# Substitutions in an antibody Fv modelled against a DUF3024 protein

The target was a DUF3024 domain-containing protein from Pseudonocardiaceae.

Target sequence: MSPVPEFALRQVERWCAQKVPERMRDEIRVECKRRGRSLTIVERRAPSPLLGSDWTEQKVAQLRLGEDDVWSVMWADRNGRWRSYPEAPRAAQPVPLLEEIDSNPHGVFWG

Starting Fv, numbered sequentially along each chain: VH: QVQLQESGPGLVAPSQSLSITCTVSGFSLTSYDVNWVRQPPGKGLEWLGMIKKDGNTAYNSALKSRLSISKDNSKSQVFLKMNSLHTDDTARYYCARFSPLDPNYWGQGTTVTVSS VL: DIVLTQSPASLSASVGETVTITCRASGNVNRFMAWYQQKQGKSPQLLVYYFNKLADGVPSRFSGSGSGTQYSLKINSLQPDDFGSYYCQHFYDDPLTFGGGTKLEIK

Co-folded model of the target and the binder:
Amino acid sequence: MSPVPEFALRQVERWCAQKVPERMRDEIRVECKRRGRSLTIVERRAPSPLLGSDWTEQKVAQLRLGEDDVWSVMWADRNGRWRSYPEAPRAAQPVPLLEEIDSNPHGVFWG
Amino acid sequence: QVQLQESGPGLVAPSQSLSITCTVSGFSLTSYDVNWVRQPPGKGLEWLGMIKKDGNTAYNSALKSRLSISKDNSKSQVFLKMNSLHTDDTARYYCARFSPLDPNYWGQGTTVTVSS
Amino acid sequence: DIVLTQSPASLSASVGETVTITCRASGNVNRFMAWYQQKQGKSPQLLVYYFNKLADGVPSRFSGSGSGTQYSLKINSLQPDDFGSYYCQHFYDDPLTFGGGTKLEIK
């Protein structure tokens, strides 16, 4: 299978970078992790007395490029398992799915 | 223990200036920003401005021409000055330590009445 | 400046009911949102910070949610002590504006 298209990866990376103002990057980050044909979006918080000695990592969403080259979005349940999100139609590009994550209408993204 | 306490004049005449002091304890002014908020009687909360840990300030754009915020780090004091007072400036004035990612802390507030 | 529009402006509910107060931002505040309860004559008390984190001592029947421009405070199983005013505030960019408030009255 072909890897994730470079354009799509850049779209998701840019979207992630826009979630946090520059002044806050030492305290919180939103990052994209690629594994094969999946792009995993995570939120990380810096060490603090409340959060412990290491950066934390919270699953936000996962974008999956199917064998037909169409994207779908997954959410993480309480056990950290990826679950399908049929409320968002599959899409040829990441942007419609990123908009769904951003609006979070069913409260399943962002922890 | 983080605490903030406001001290102000109580009653001030129109056209005069208001000065309020916020005394803080339990944290350093070189490590945290301090904000000012007011609430007119029976009305909502209005952000006035802030002084950042590095000494830079930001102000409510509608009030900016009349506001000045400064601090003395060694005395743990933050100062709010407002010029050209109107009766509409009657309010309870608060100082607060806001944090976008962590809990915040408020003083008990001080009431300022602007009346002849 | 980001404007926060709270709705409803006032609300009456019975003990035991569940209520939801909403806060719509005129621009994306990216979950940098807090909620306060204010009793008559008192300072605002923090309920929720960073959109869905409960402040210490706040009962779990309170919850915050939202993302982007739409945020909500939910109070399950309303208690007599919950009446008062509620405010949202964002911390995304200066000025750190407040919503107009919601007055919650218990029937």

All structures and effects on binding described here were computed predictions, not measurements.

## Light-chain phenylalanine 32 to lysine and phenylalanine 51 to tryptophan

Light-chain Phe32, in CDR-L1, rested against target Pro21 and Ile28, while Phe51, in CDR-L2, grazed target Trp110. Substituting both gave a design that scored far below the starting Fv and could not be placed reliably on the target. A charge on a nonpolar patch may have been responsible, but so may the larger ring.

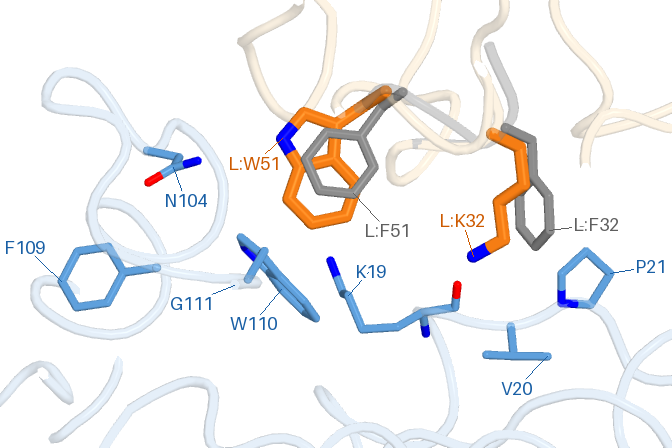
Light-chain phenylalanine 32 to lysine and phenylalanine 51 to tryptophan, overlaid on the earlier pose near target Pro21 and Trp110, with old side chains gray, new ones orange and target residues blue. In every panel, a dashed line is a polar contact in that particular model; some don't hold up in repeat predictions, and the text doesn't count them.

## Light-chain arginine 31 to phenylalanine

In CDR-L1, Arg31 formed a salt bridge with target Glu43 and lay against target Trp110. The phenylalanine design scored far below the start. The ring still met Trp110, but the salt bridge disappeared, as did contacts from light-chain Tyr50, Asn52 and Tyr92, suggesting that it unsettled the wider interface.

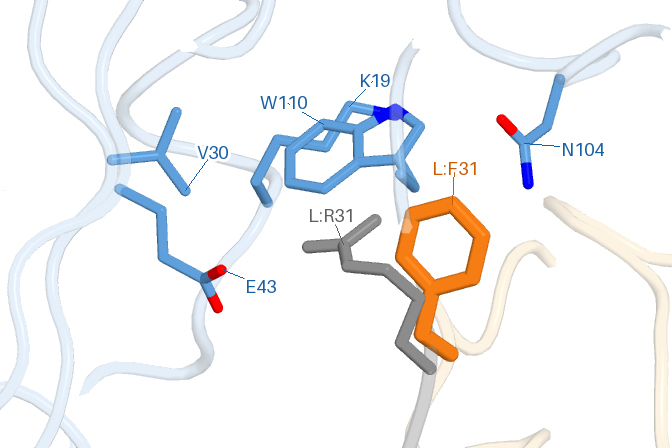
Light-chain arginine 31 to phenylalanine, with target Glu43 and Trp110.

## Light-chain asparagine 30 to glycine

The neighbouring Asn30 leaned on target Lys19. With glycine there, the design scored about level with the start, which remained the current lead. Glycine made no lasting contact, so the asparagine apparently contributed little at this stage.

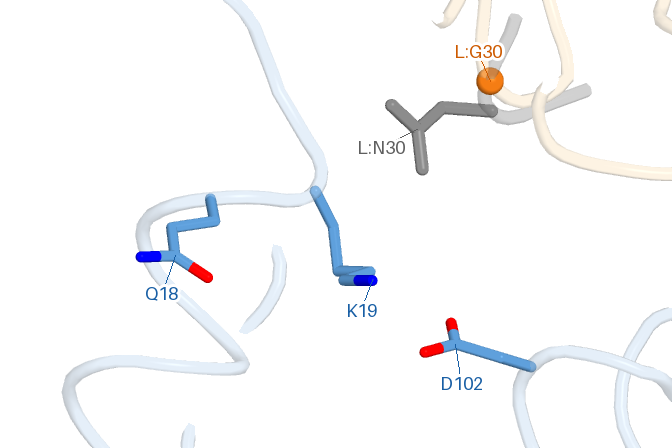
Light-chain asparagine 30 to glycine, beside target Lys19.

## Light-chain arginine 31 to asparagine

This substitution put a short, neutral side chain in place of the arginine touching target Glu43 and Trp110. The design scored on a par with the current lead and was not retained. Asn31 only brushed Trp110; light-chain Ser67 gained a hydrogen bond to the backbone of target Ser103, while Asn52 lost its own to target Gly111. The salt bridge thus seemed dispensable, and its loss alone could not explain the phenylalanine result.

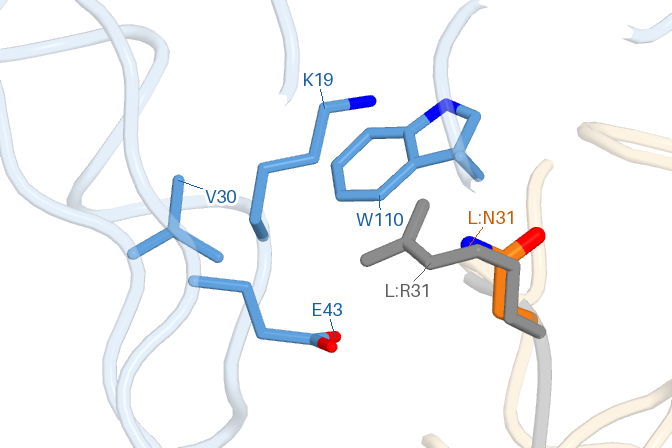
Light-chain arginine 31 to asparagine, near target Glu43 and Trp110.

## Light-chain arginine 31 to leucine and asparagine 52 to histidine

Arg31, with its Glu43 and Trp110 contacts, was replaced together with CDR-L2 Asn52, which hydrogen-bonded to the backbone of target Gly111. The pair scored below the current lead. The Fv shifted, bringing Leu31 against target Lys19 and His52 against Trp110, and heavy-chain Leu101 left target Glu27. Either substitution could have caused the movement.

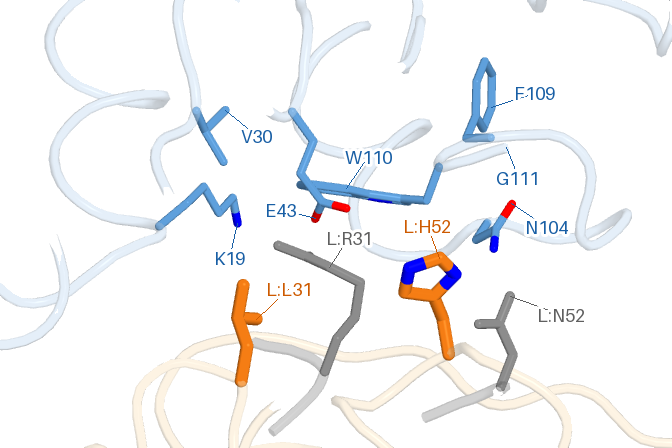
Light-chain arginine 31 to leucine and asparagine 52 to histidine, with target Lys19, Glu43, Trp110 and Gly111.

## Heavy-chain serine 99 to arginine

Ser99, in CDR-H3, had no persistent contact with the target. Arginine scored above it, and this design became the current lead. The longer side chain formed a salt bridge with target Glu27. It may also have eased the repulsion between that glutamate and nearby heavy-chain Asp102.

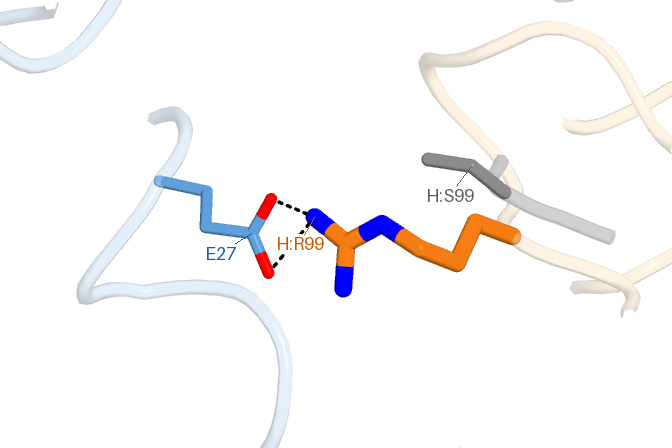
Heavy-chain serine 99 to arginine, with target Glu27.

## Light-chain phenylalanine 91 to asparagine and tyrosine 92 to phenylalanine

Both CDR-L3 residues hydrogen-bonded to target Arg23 through their backbones, and Tyr92 also touched target Pro21 and bonded to the backbone of target Gln18. The double substitution scored above the current lead and replaced it. The Arg23 bonds survived, while Phe92 gave up Gln18 and lay against target Val20 and Pro21. Closer nonpolar packing or a smaller, polar residue beside Arg23 could have helped.

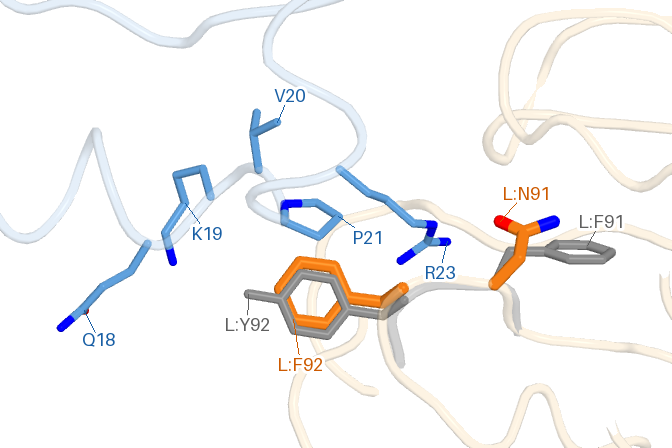
Light-chain phenylalanine 91 to asparagine and tyrosine 92 to phenylalanine, with target Gln18, Val20, Pro21 and Arg23.

## Light-chain asparagine 30 to glycine in the updated lead

Asn30 now hydrogen-bonded to target Lys19 as well as resting on it. This time glycine scored far below the current lead. It held no stable contact, and light-chain Asn52, Ser67 and Gly68 lost their links to target Gly111, Asn104 and Asp102, respectively. The asparagine had apparently become an anchor, so a substitution tolerated in one background was costly in another.

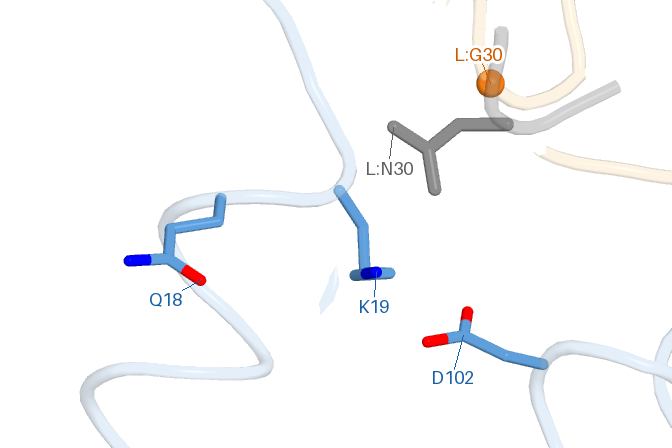
Light-chain asparagine 30 to glycine, near target Lys19 and Asp102.

## Heavy-chain lysine 53 to arginine

Lys53, in CDR-H2, did not consistently reach the target. Although the substitution conserved charge, the design scored far below the current lead. Arg53 only skimmed target Glu27, and the contacts did not explain the drop.

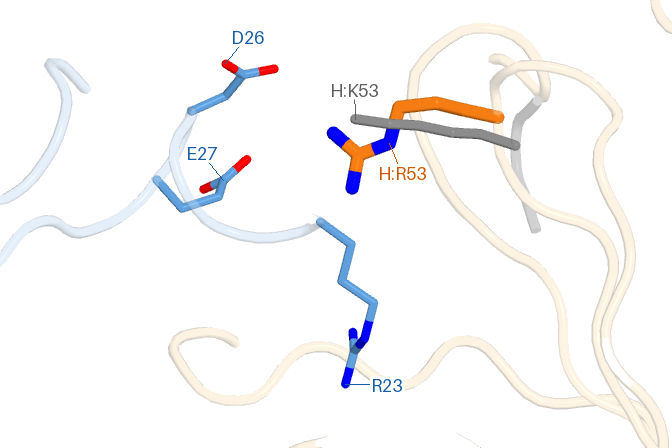
Heavy-chain lysine 53 to arginine, near target Asp26 and Glu27.

## Light-chain phenylalanine 51 to tyrosine

By now Phe51 sat against target Trp110. Adding a hydroxyl gave a design that scored below the current lead. Tyr51 hydrogen-bonded to the Trp110 backbone and light-chain Ser67 to that of target Ser103, but the Asn52 bond to target Gly111 and the Ser67 contact with target Asn104 were lost. The new bonds probably did not repay the lost packing.

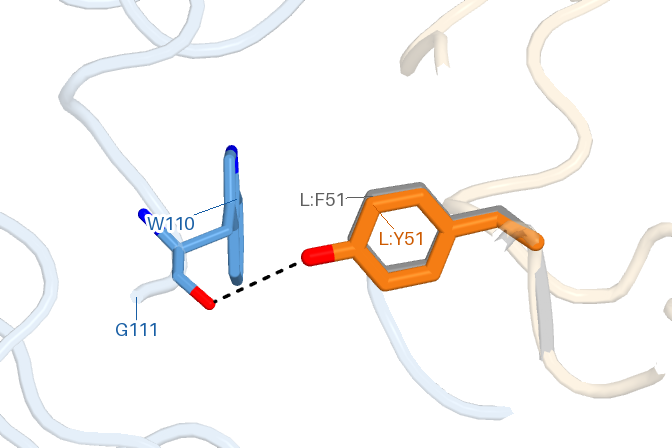
Light-chain phenylalanine 51 to tyrosine, with target Trp110 and Gly111.

## Light-chain asparagine 30 to glutamate

Here an acid replaced the amide that touched and hydrogen-bonded to target Lys19. The design scored below the current lead. Glu30 formed a salt bridge with Lys19 but also approached target Asp102, and repulsion plausibly outweighed the gain. Light-chain Gly68 lost its backbone bond to Asp102, and Phe92 left target Val20.

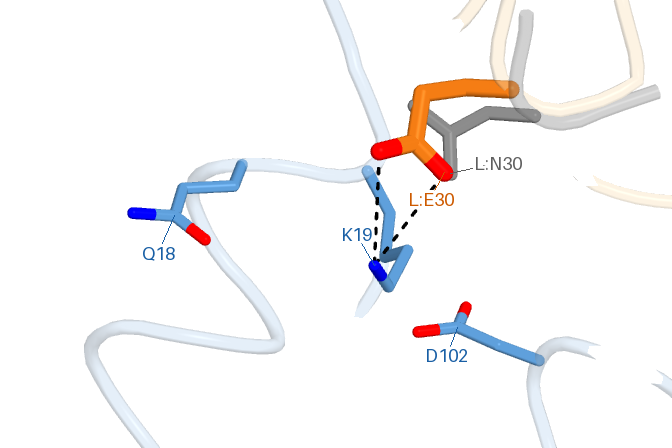
Light-chain asparagine 30 to glutamate, with target Lys19 and Asp102.

## Light-chain arginine 31 to tryptophan and tyrosine 50 to leucine

Arg31 lay against target Trp110, while CDR-L2 Tyr50 contacted target Ile28 and Glu43 and hydrogen-bonded to the latter. Together, the substitutions scored far below the current lead, and no dependable binding arrangement was predicted. Another aromatic at 31 and the loss of the tyrosine's ring and hydroxyl were both plausible causes.

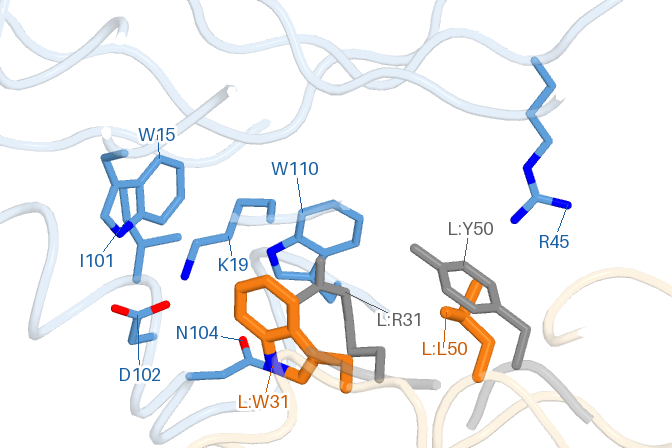
Light-chain arginine 31 to tryptophan and tyrosine 50 to leucine, near target Arg45 and Trp110.

## Light-chain lysine 53 to asparagine

The light chain's Lys53, in CDR-L2, made only glancing contact with target Gly111. The asparagine design scored above the current lead and took its place. Asn53 hydrogen-bonded to target Arg45, which would probably favor a neutral amide over another positive charge. On the heavy chain, Met50 and Arg99 gained contacts with target Arg23 and Lys53 formed a salt bridge with target Asp26. Heavy-chain Leu101 left target Met24, and light-chain Ser67 left target Asn104.

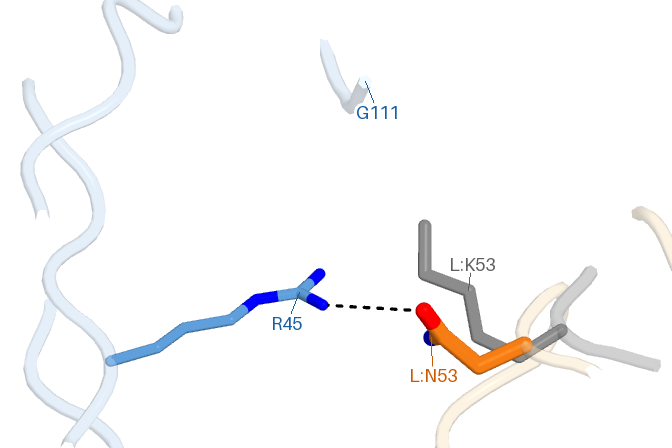
Light-chain lysine 53 to asparagine, with target Arg45 and Gly111.

## Light-chain phenylalanine 32 to valine and asparagine 91 to glutamine

Phe32 now covered target Val20, Pro21, Met24 and Ile28. Asn91 touched Met24 and bonded to target Arg23 through both backbone and side chain. This design scored far below the current lead. Val32 reached only Met24, Gln91 kept only the backbone bond, and heavy-chain Met50, Arg99 and Pro100 lost contacts. Poorer coverage of the nonpolar patch, a misplaced amide or both were likely responsible.

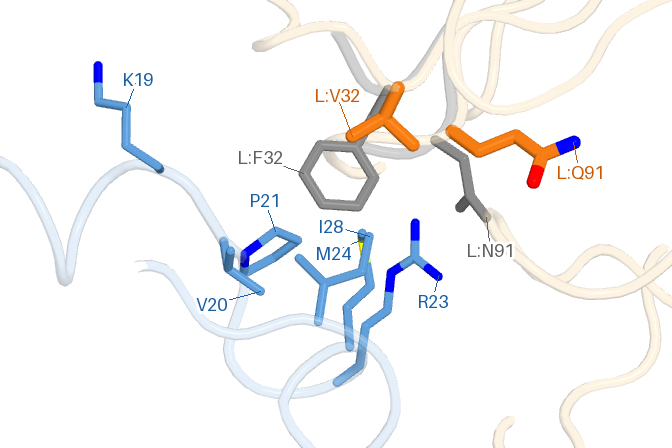
Light-chain phenylalanine 32 to valine and asparagine 91 to glutamine, with target Val20, Pro21, Arg23, Met24 and Ile28.

## Light-chain phenylalanine 92 to tyrosine

Phe92 lay on target Val20 and Pro21, its backbone bonded to target Arg23. Restoring tyrosine scored about the same, and the current lead was kept. Tyr92 traded the Val20 contact for a hydrogen bond to the backbone of target Gln18. This suggested that Asn91 had supplied the earlier CDR-L3 gain, although the background had since changed.

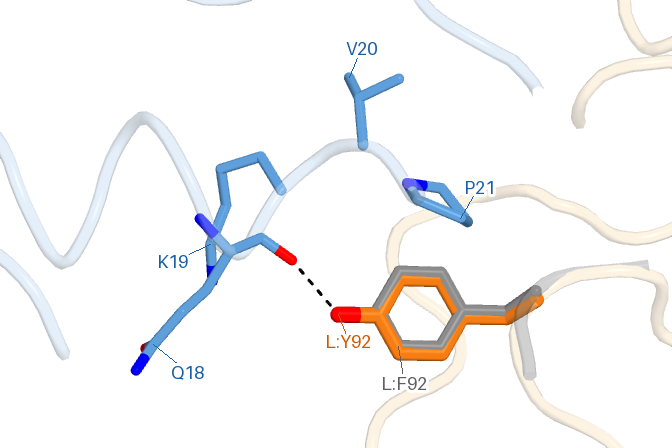
Light-chain phenylalanine 92 to tyrosine, with target Gln18, Val20 and Pro21.

## The final design and the target's preferences

The best design combined heavy-chain serine 99 to arginine with light-chain lysine 53 to asparagine, phenylalanine 91 to asparagine and tyrosine 92 to phenylalanine. It scored far above the start, with a confidently predicted interface.

Final sequence: VH: QVQLQESGPGLVAPSQSLSITCTVSGFSLTSYDVNWVRQPPGKGLEWLGMIKKDGNTAYNSALKSRLSISKDNSKSQVFLKMNSLHTDDTARYYCARFRPLDPNYWGQGTTVTVSS VL: DIVLTQSPASLSASVGETVTITCRASGNVNRFMAWYQQKQGKSPQLLVYYFNNLADGVPSRFSGSGSGTQYSLKINSLQPDDFGSYYCQHNFDDPLTFGGGTKLEIK

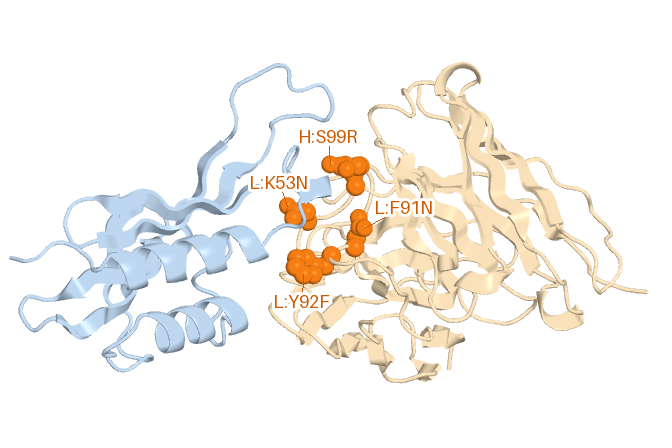
The final complex, with the target pale blue, the Fv pale orange and side chains that differ from the start as orange spheres.

The predictions favored nonpolar cover for target Val20, Pro21, Met24 and Ile28, supplied by light-chain Phe32, Tyr50 and either phenylalanine or tyrosine at 92, alongside heavy-chain Pro100 and Leu101. Target Asp26 and Glu27 suited positive partners, specifically heavy-chain Lys53 and Arg99. Target Lys19, Arg45 and Arg23 suited neutral asparagines at light-chain 30, 53 and 91, with heavy-chain Asp33 also pairing with Arg23. Beside target Trp110, the light chain fared best with phenylalanine at 51 and a polar residue at 31.

The predictions disfavored arginine at heavy-chain 53 and, on the light chain, an acid at 30, glycine there once the asparagine bonded to Lys19, and bulky hydrophobic residues at 31. Replacing light-chain Phe32 or Tyr50 also appeared risky, although each was changed only alongside another substitution.